The surface that the binder covered on chitinase-3-like protein 2 from Morella rubra consisted of an exposed strand, rich in aromatic side chains, and the loops and helices around it.

Target sequence: MEKGVNQKKKIVLGLPLFGNAWSLANAKNNGMFAPAKGAPSSYPTGVISYEQITKFLAKIDTTQKFDPDTETHYCYNSTTWISYDDRKSITKKIEHARDLELLGYFVWHVGNDHNWILSKTAADEWGEKRLGAEAYDIVVSSDVEAFVSR

Starting binder, a 70-residue miniprotein: GTKIILVPQKGDRFLLDVDDDDNITIKDLDKPHSSKEELRKSFRKAFGGNDVIIHFEDDNGKLKAHTISP

Here is the predicted structure of the unmutated complex.
């Protein structure tokens, strides 16, 4: 760690509300770094919302894993493999951000969450006590007008 | 566009909307009727006048980086 103190004070932590989907080269080789052949046909961009991940996790024969080295969840069913964050990994990442005294955090894409569970987990762990449900209703229904920035 | 909730260590929360042309609009979630001038003041207060750099992945898996200067 070289002179990173200024970087810590200028950084906001990004917390994605989506995962990354891959088509495994071999369904029997399904670890965190298993060879893959690109995105699966069901998710051709390789991006899958957390809302859709909850549906994937509910399928019969889906295996769920947590990788302690990367602090990232993954799951798979046949050749479809998905890495993602959930309440556990979000909690750990927010704890790190607070310990490092980062400027803040952000979540995106807002519509990708499932019942606001990841957004609320991050806010709760961050110490944000404003009424979450009402604020989230405003986000969904709001017209956005603001200055443009680059 | 991509809707982002940005939460500082202290101060107001913000909604960012990044469109397909990389234009960013910002709204103060704790003062939703604020003027542009009030919004800018709230943003500076929340982030200490620092530029805020967001790195994110869009719906197509493309990495983007934007700097917000209050």
């Amino acid at each position: 760690m070289e002179k990173g103190v200024n970087q810590k004070k200028k950084i906001v932590l990004g917390l994605p509300l989506f995962g990354n989907a891959w088509s495994l080269a071999n369904a029997k080789n399904n670890g965190m770094f298993a060879p893959a052949k690109g995105a699966p046909s069901s998710y051709p961009t390789g991006v899958i919302s957390y809302e859709q991940i909850t549906k994937f996790l509910a399928k019969i024969d889906t295996t769920q894993k947590f990788d302690p080295d990367t602090e990232t969840h993954y799951c798979y069913n046949s050749t479809t493999w998905i890495s993602y964050d959930d309440r556990k990994s979000i909690t750990k990442k927010i704890e790190h951000a607070r310990d490092l005294e980062l400027l803040g955090y952000f979540v995106w894409h807002v519509g990708n969450d499932h019942n606001w569970i990841l957004s609320k987990t991050a806010a709760d762990e961050w110490g944000e006590k404003r009424l979450g449900a009402e604020a989230y209703d405003i986000v969904v229904s709001s017209d956005v007008e603001a200055f443009v920035s680059r | 566009g991509t809707k982002i909730i940005l939460v500082p260590q202290k101060g107001d929360r913000f909604l960012l909307d990044v469109d397909d042309d990389d234009n960013i609009t910002i709204k103060d979630l704790d003062k939703p009727h604020s003027s542009k001038e009030e919004l800018r003041k709230s943003f500076r207060k929340a982030f200490g006048g620092n530029d805020v750099i967001i790195h994110f992945e869009d719906d197509n898996g493309k990495l983007k980086a934007h700097t917000i200067s209050p």

Every structure and binding effect described here was computed, not measured. The binder's first strand paired with the target's backbone from Tyr105 to Val110. Each variant was made from, and compared with, the best design up to that point, called the reference. Edited residues are always the binder's, and the residues they touch are the target's.

## Variant 1

The edits were methionine in place of Ile24, valine in place of Leu39, asparagine in place of His55 and glutamate in place of Ser69. Leu39 had rested on Ala146 and Phe147; the others only grazed the target. Predicted binding was essentially unchanged. Val39 lost the leucine's contacts, suggesting that they contributed little.

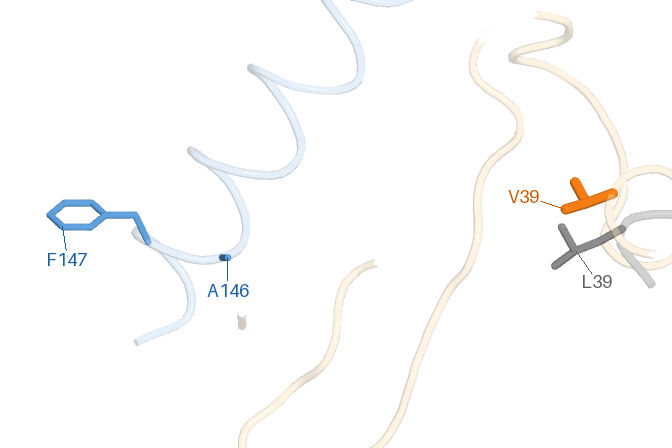
Valine in place of Leu39 near Ala146 and Phe147, with the old side chain gray, the new one orange and target residues blue. Only one of the repeated predictions is pictured each time, with dashes for its possible hydrogen bonds; only those that persist from model to model count as bonds in the text.

## Variant 2

Leucine was put in place of both Gln9, which lay against Trp126 and shared a backbone hydrogen bond with Leu103, and Ile54, which touched Phe106. The variant was a poorer predicted binder and could not be placed reliably. Losing glutamine's polar amide may have mattered, though neither edit was isolated.

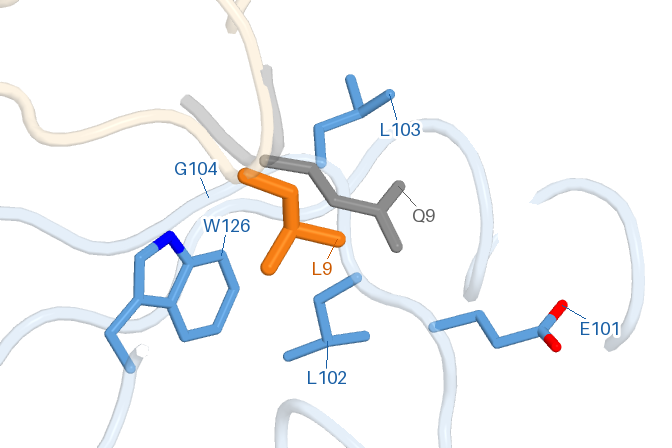
Leucine in place of Gln9, overlaid on the reference pose near Leu103 and Trp126.

## Variant 3

Lysine went in place of Glu57, which touched Phe18 and hydrogen-bonded to Asn20 and Trp108, and glutamate in place of Asp59, which hydrogen-bonded to His109. The pair was expected to enhance affinity and became the reference. Lys57 kept the old contacts and also reached Val47, perhaps helped by its longer hydrocarbon stem. Glu59 touched His109 without the hydrogen bond.

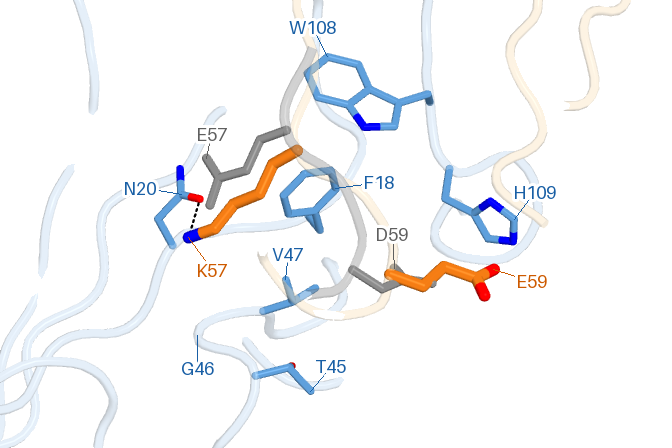
Lysine in place of Glu57 and glutamate in place of Asp59, near Phe18, Asn20, Val47 and His109.

## Variant 4

This variant carried isoleucine in place of Pro8, tyrosine in place of Leu29, phenylalanine in place of Leu39 and leucine in place of Ile53. The old residues had met Trp126, Val139, Phe147 and Lys10, respectively. The predicted effect was negative. The binder sat differently, with Ile8 against Trp108 and Leu53 paired with Val107, so the edits together apparently disfavored the original strand pairing.

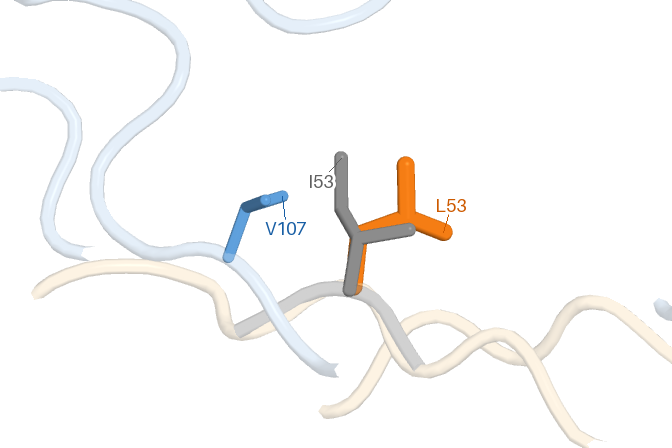
Leucine in place of Ile53 beside Val107, with the old binder overlaid on the new pose.

## Variant 5

Histidine was put in place of Leu6, which lay against Val12 and Phe106, and phenylalanine in place of Leu15, which met Val139. By the model, the variant was much less likely to bind, and its position was uncertain. A polar ring may have suited the greasy patch poorly, or phenylalanine may have been too bulky.

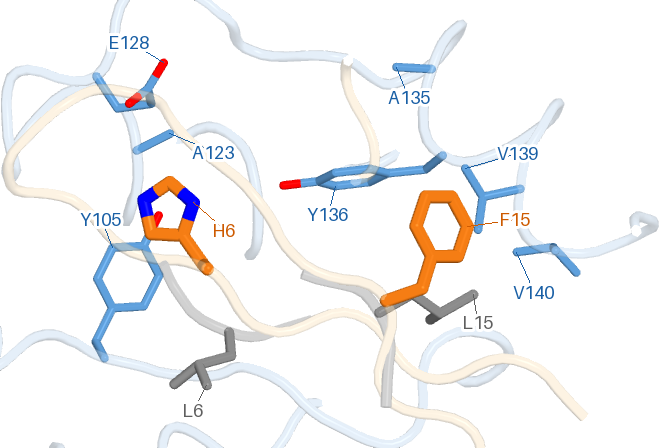
Histidine in place of Leu6 and phenylalanine in place of Leu15, overlaid on the reference pose near Tyr105 and Val139.

## Variant 6

The edits were threonine in place of Pro8, lysine in place of Arg13, valine in place of Ile24 and leucine in place of Lys57. Pro8 had bonded to Trp126, Arg13 lay along Glu128 and Arg130, Ile24 brushed Phe147, and Lys57 bonded to Asn20. Binding was predicted to be far weaker, with no dependable pose. Leucine's inability to form a side-chain hydrogen bond with Asn20 was one possible cause.

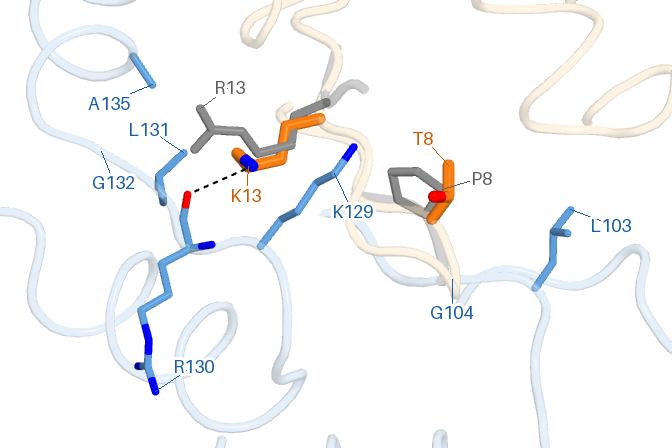
Lysine in place of Arg13 and threonine in place of Pro8, near Leu103, Gly104 and Arg130.

## Variant 7

Valine went in place of Thr2, which touched Trp108, and lysine in place of Ile4, which lay across Phe106 and Trp108. The pair was expected to reduce affinity sharply, and no convincing complex emerged. Burying a charge against the aromatic rings was the likelier problem.

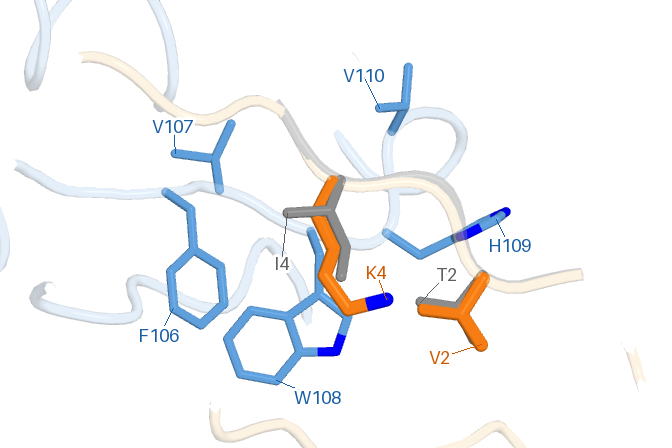
Lysine in place of Ile4 and valine in place of Thr2, overlaid on the reference pose near Phe106 and Trp108.

## Variant 8

Arginine was put in place of Lys27, which rested on Val144, and aspartate in place of Pro32, which had no lasting target contact. The variant was predicted to bind far more tightly and became the reference. Arg27 hydrogen-bonded to the backbone of Val139 and touched Ser141, while the binder's Phe43 gained Phe147. Arginine's guanidinium suits backbone carbonyls, although Asp32, still clear of the target, may have helped indirectly.

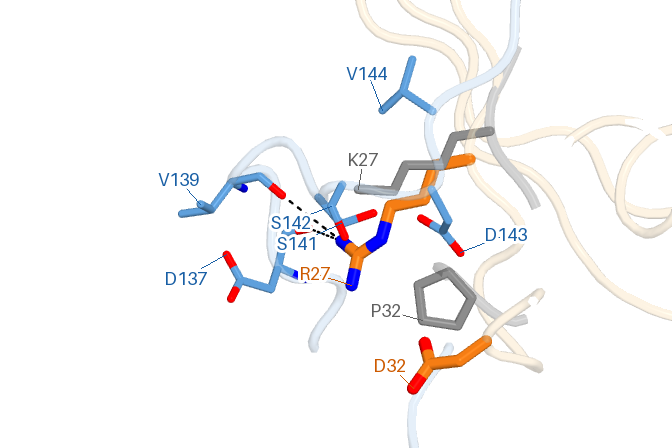
Arginine in place of Lys27 and aspartate in place of Pro32, with Val139, Ser141 and Val144.

## Variant 9

Asparagine went in place of Pro8, whose backbone bonded to Trp126, and valine in place of Asp51, which skimmed Lys10 and Leu103. The result was a much poorer predicted binder. Asn8 kept the bond, but the pose shifted and the binder's Gly11 lost its hydrogen bond to Arg130. Either edit could have disturbed the local backbone.

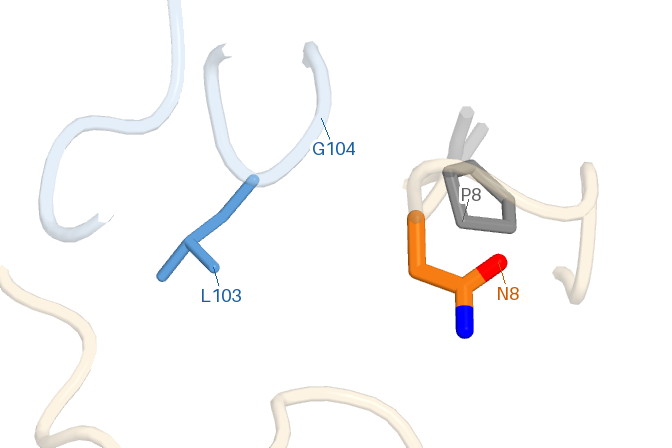
Asparagine in place of Pro8, beside Leu103 and Gly104.

## Variant 10

The edits were leucine in place of Phe43, which met Phe147, and tyrosine in place of Asn50, which met Lys10. The predicted effect was strongly negative. Neither new residue held onto the target, and the binder shifted, possibly because its helix lost an aromatic support or its loop accommodated tyrosine poorly.

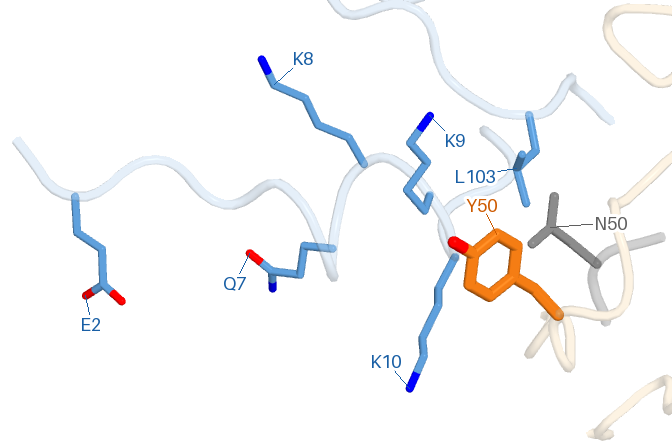
Tyrosine in place of Asn50, near Lys10 and Leu103.

## Variant 11

Leucine was put in place of Ile53, which grazed Lys10 and Val12, and glutamate in place of Lys57, which touched Phe18 and bonded to Asn20. The model made this variant far less likely to bind. Leu53 made similar contacts, while Glu57 kept Phe18 but lost Asn20. That agreed with variant 3 in disfavoring an acid here, although glutamate had reached Asn20 in the starting design.

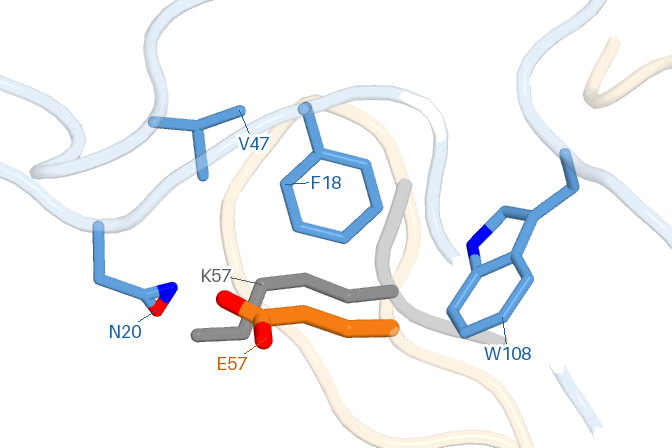
Glutamate in place of Lys57, near Phe18, Asn20 and Trp108.

## Variant 12

Glycine went in place of Pro8, the backbone partner of Trp126, and asparagine in place of Asp32, which stood clear of the target. This was a better predicted binder and became the reference. Gly8 kept its bond, and the binder's Gln9 gained backbone hydrogen bonds to Arg98 and Trp126, although its Gly11 let go of Arg130. Glycine's flexibility plausibly let the neighboring loop settle.

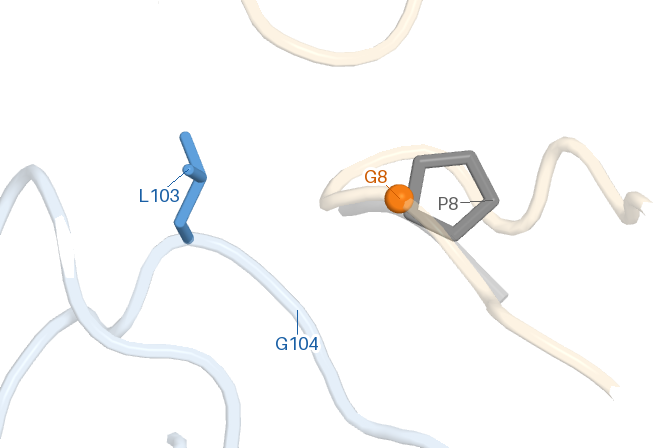
Glycine in place of Pro8, beside Leu103 and Gly104.

## Variant 13

This variant carried histidine in place of Arg13, glutamate in place of Ile24, leucine in place of Ile54 and glutamine in place of Lys57. Arg13 had only brushed Arg130, and Ile24 Phe147; Ile54 touched Phe106, and Lys57 met Phe18 and Asn20.

The edits were expected to enhance affinity and were carried forward. His13 settled against Arg130 and Leu131, Glu24 stayed peripheral and Leu54 kept Phe106. Gln57 retained lysine's contacts, and its backbone also bonded to His109. No edit could be credited alone, but leucine was evidently acceptable at position 54, pointing to Leu9 as the trouble in variant 2.

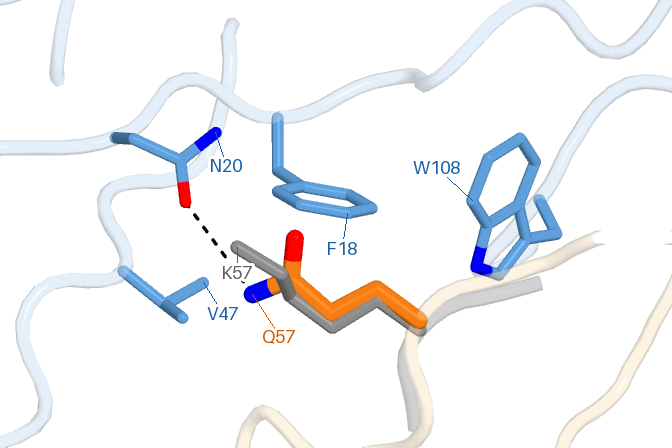
Glutamine in place of Lys57, near Phe18, Asn20 and Trp108.

## Variant 14

The edits were phenylalanine in place of Gln9, lysine in place of Leu54, isoleucine in place of Phe56 and glycine in place of Gln57. Gln9 had bonded to Arg98, Glu101 through Leu103, and Trp126. Leu54 and Phe56 covered Phe106, Phe56 also met Trp108, and Gln57 held Asn20.

The variant was predicted to bind much more weakly. In a shifted pose, Phe9 touched only Leu103 and Ile56 only Phe106, while Lys54 and Gly57 disengaged. Losing polar anchors and hydrophobic cover together probably explained the decline.

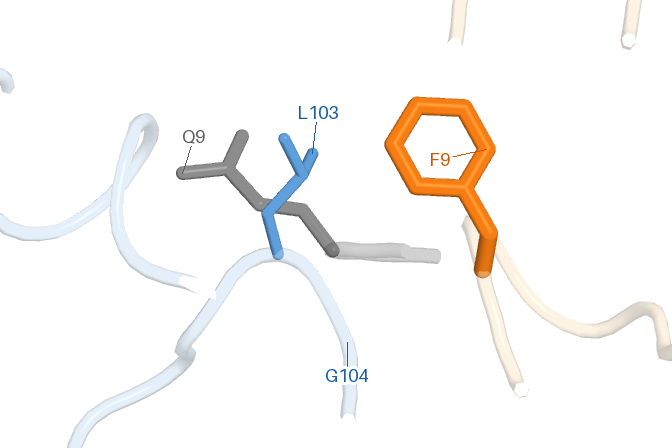
Phenylalanine in place of Gln9 near Leu103 and Gly104, with the old binder overlaid on the new pose.

## Variant 15

Glutamate was put in place of Gly11, which skirted Trp126, Glu128 and Lys129, and methionine in place of Gln57, the partner of Phe18 and Asn20. Predicted affinity fell steeply, and the binder's placement was unresolved. Methionine lacks a polar tip for Asn20, and glutamate may have strained the binder's backbone or repelled Glu128.

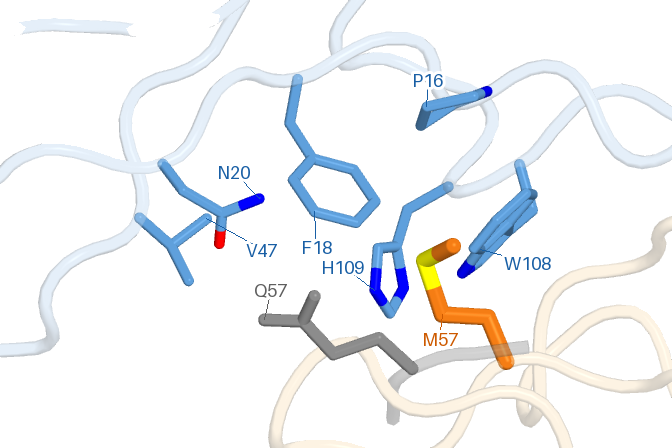
Methionine in place of Gln57, overlaid on the reference pose near Phe18 and Asn20.

## Variant 16

Glutamine went in place of Thr25, which grazed Phe147, and valine in place of Phe56, which lay on Phe106 and Trp108. The predicted effect was neutral. Gln25 reached Val144, and Val56 still met both rings, suggesting that a smaller hydrophobic residue sufficed.

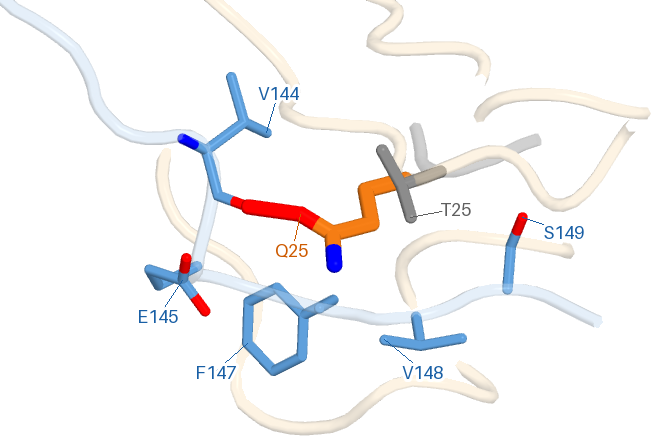
Glutamine in place of Thr25, near Val144 and Phe147.

## Variant 17

The edits were alanine in place of Leu39, which touched Phe147, and asparagine in place of Ile53, which brushed Lys10 and Val12. By the model, binding was about as likely as before. Ala39 lost its contact and Asn53 only skimmed Val12. As in variant 1, Leu39 seemed dispensable.

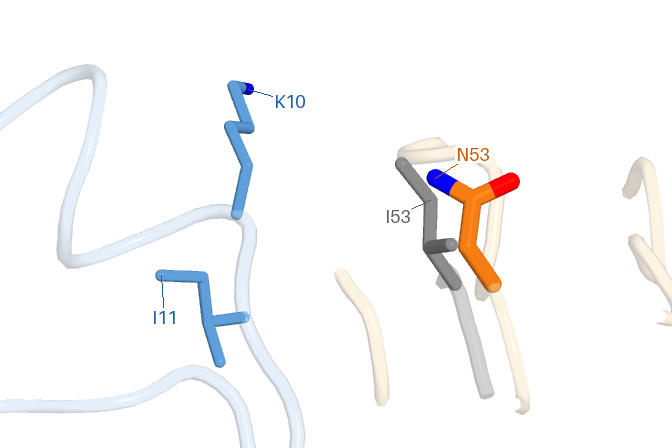
Asparagine in place of Ile53, near Lys10 and Ile11.

## Variant 18

Isoleucine was put in place of Leu6, which met Phe106, and arginine in place of His13, which met Arg130 and Leu131. Expected affinity hardly moved. Ile6 touched both Val12 and Phe106, while Arg13 made only glancing contact. Histidine was therefore probably not the main source of the gain in variant 13.

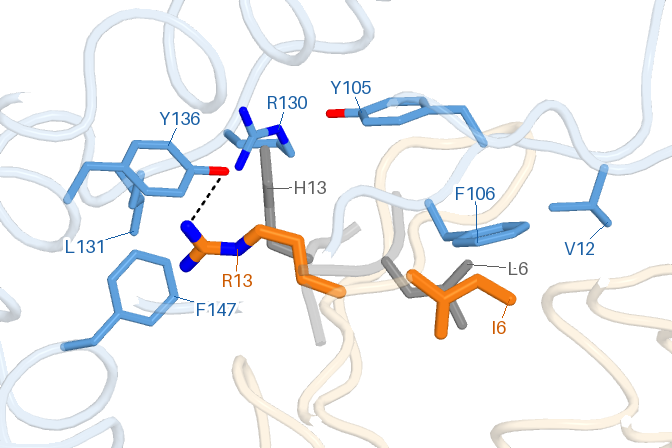
Arginine in place of His13 and isoleucine in place of Leu6, near Val12, Phe106, Arg130 and Leu131.

## Variant 19

Phenylalanine went in place of Ile4, which lay across Phe106 and Trp108, and valine in place of Phe47, which touched Leu103. The variant was a comparable predicted binder. Both new residues kept those partners, suggesting that hydrophobic character mattered more than size.

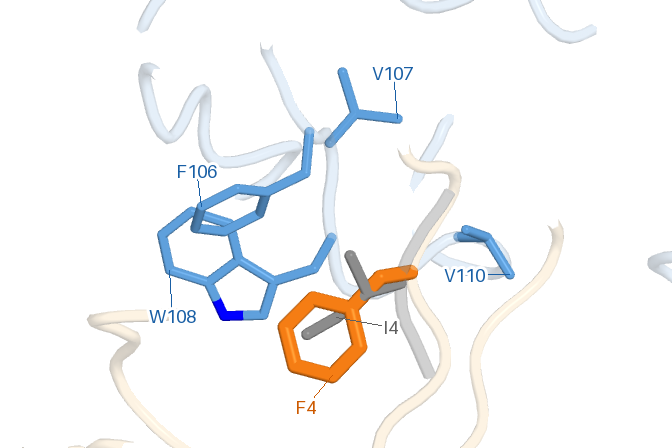
Phenylalanine in place of Ile4, beside Phe106 and Trp108.

## What the predictions favor

Variant 13 was the best overall and a far better predicted binder than the starting design, with a confidently modelled interface. It differed from the start by Gly8, His13, Glu24, Arg27, Asn32, Leu54, Gln57 and Glu59.

Final sequence: GTKIILVGQKGDHFLLDVDDDDNETIRDLDKNHSSKEELRKSFRKAFGGNDVILHFQDENGKLKAHTISP

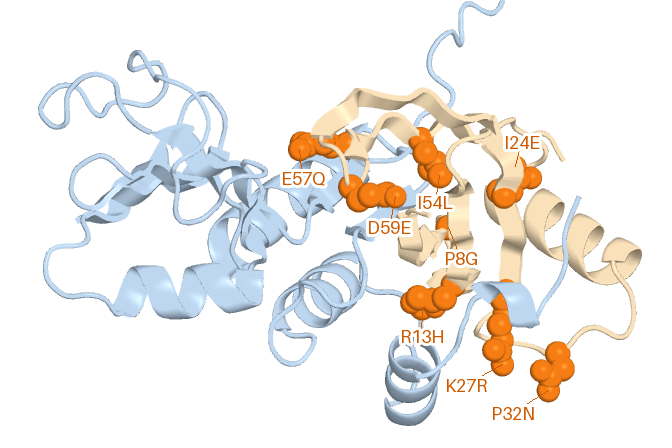
The final complex, with the target pale blue, the binder pale orange and side chains that differ from the start as orange spheres.

The predictions favored a binder strand paired with the target's Tyr105 to Val110, and hydrophobic residues at binder positions 4, 6, 54 and 56 covering the target's Phe106 and Trp108. Their shapes could vary, but variants with lysine at 4 or 54, or histidine at 6, fared badly.

Polar anchors flanked this core. The binder's Gln9, preceded by glycine, bonded to the target's backbone around Leu102, and glutamine or lysine at 57 reached the target's Asn20. Arginine at 27 accompanied the largest predicted gain, although its bond to the target's Val139 was not evident in the final complex. Binder positions 24 and 39 were permissive.

Because edits came in groups, the cautions remain inferences: the predictions argued against hydrophobic residues at 9, against isoleucine, threonine or asparagine at 8, and against an acid, glycine or a nonpolar side chain at 57.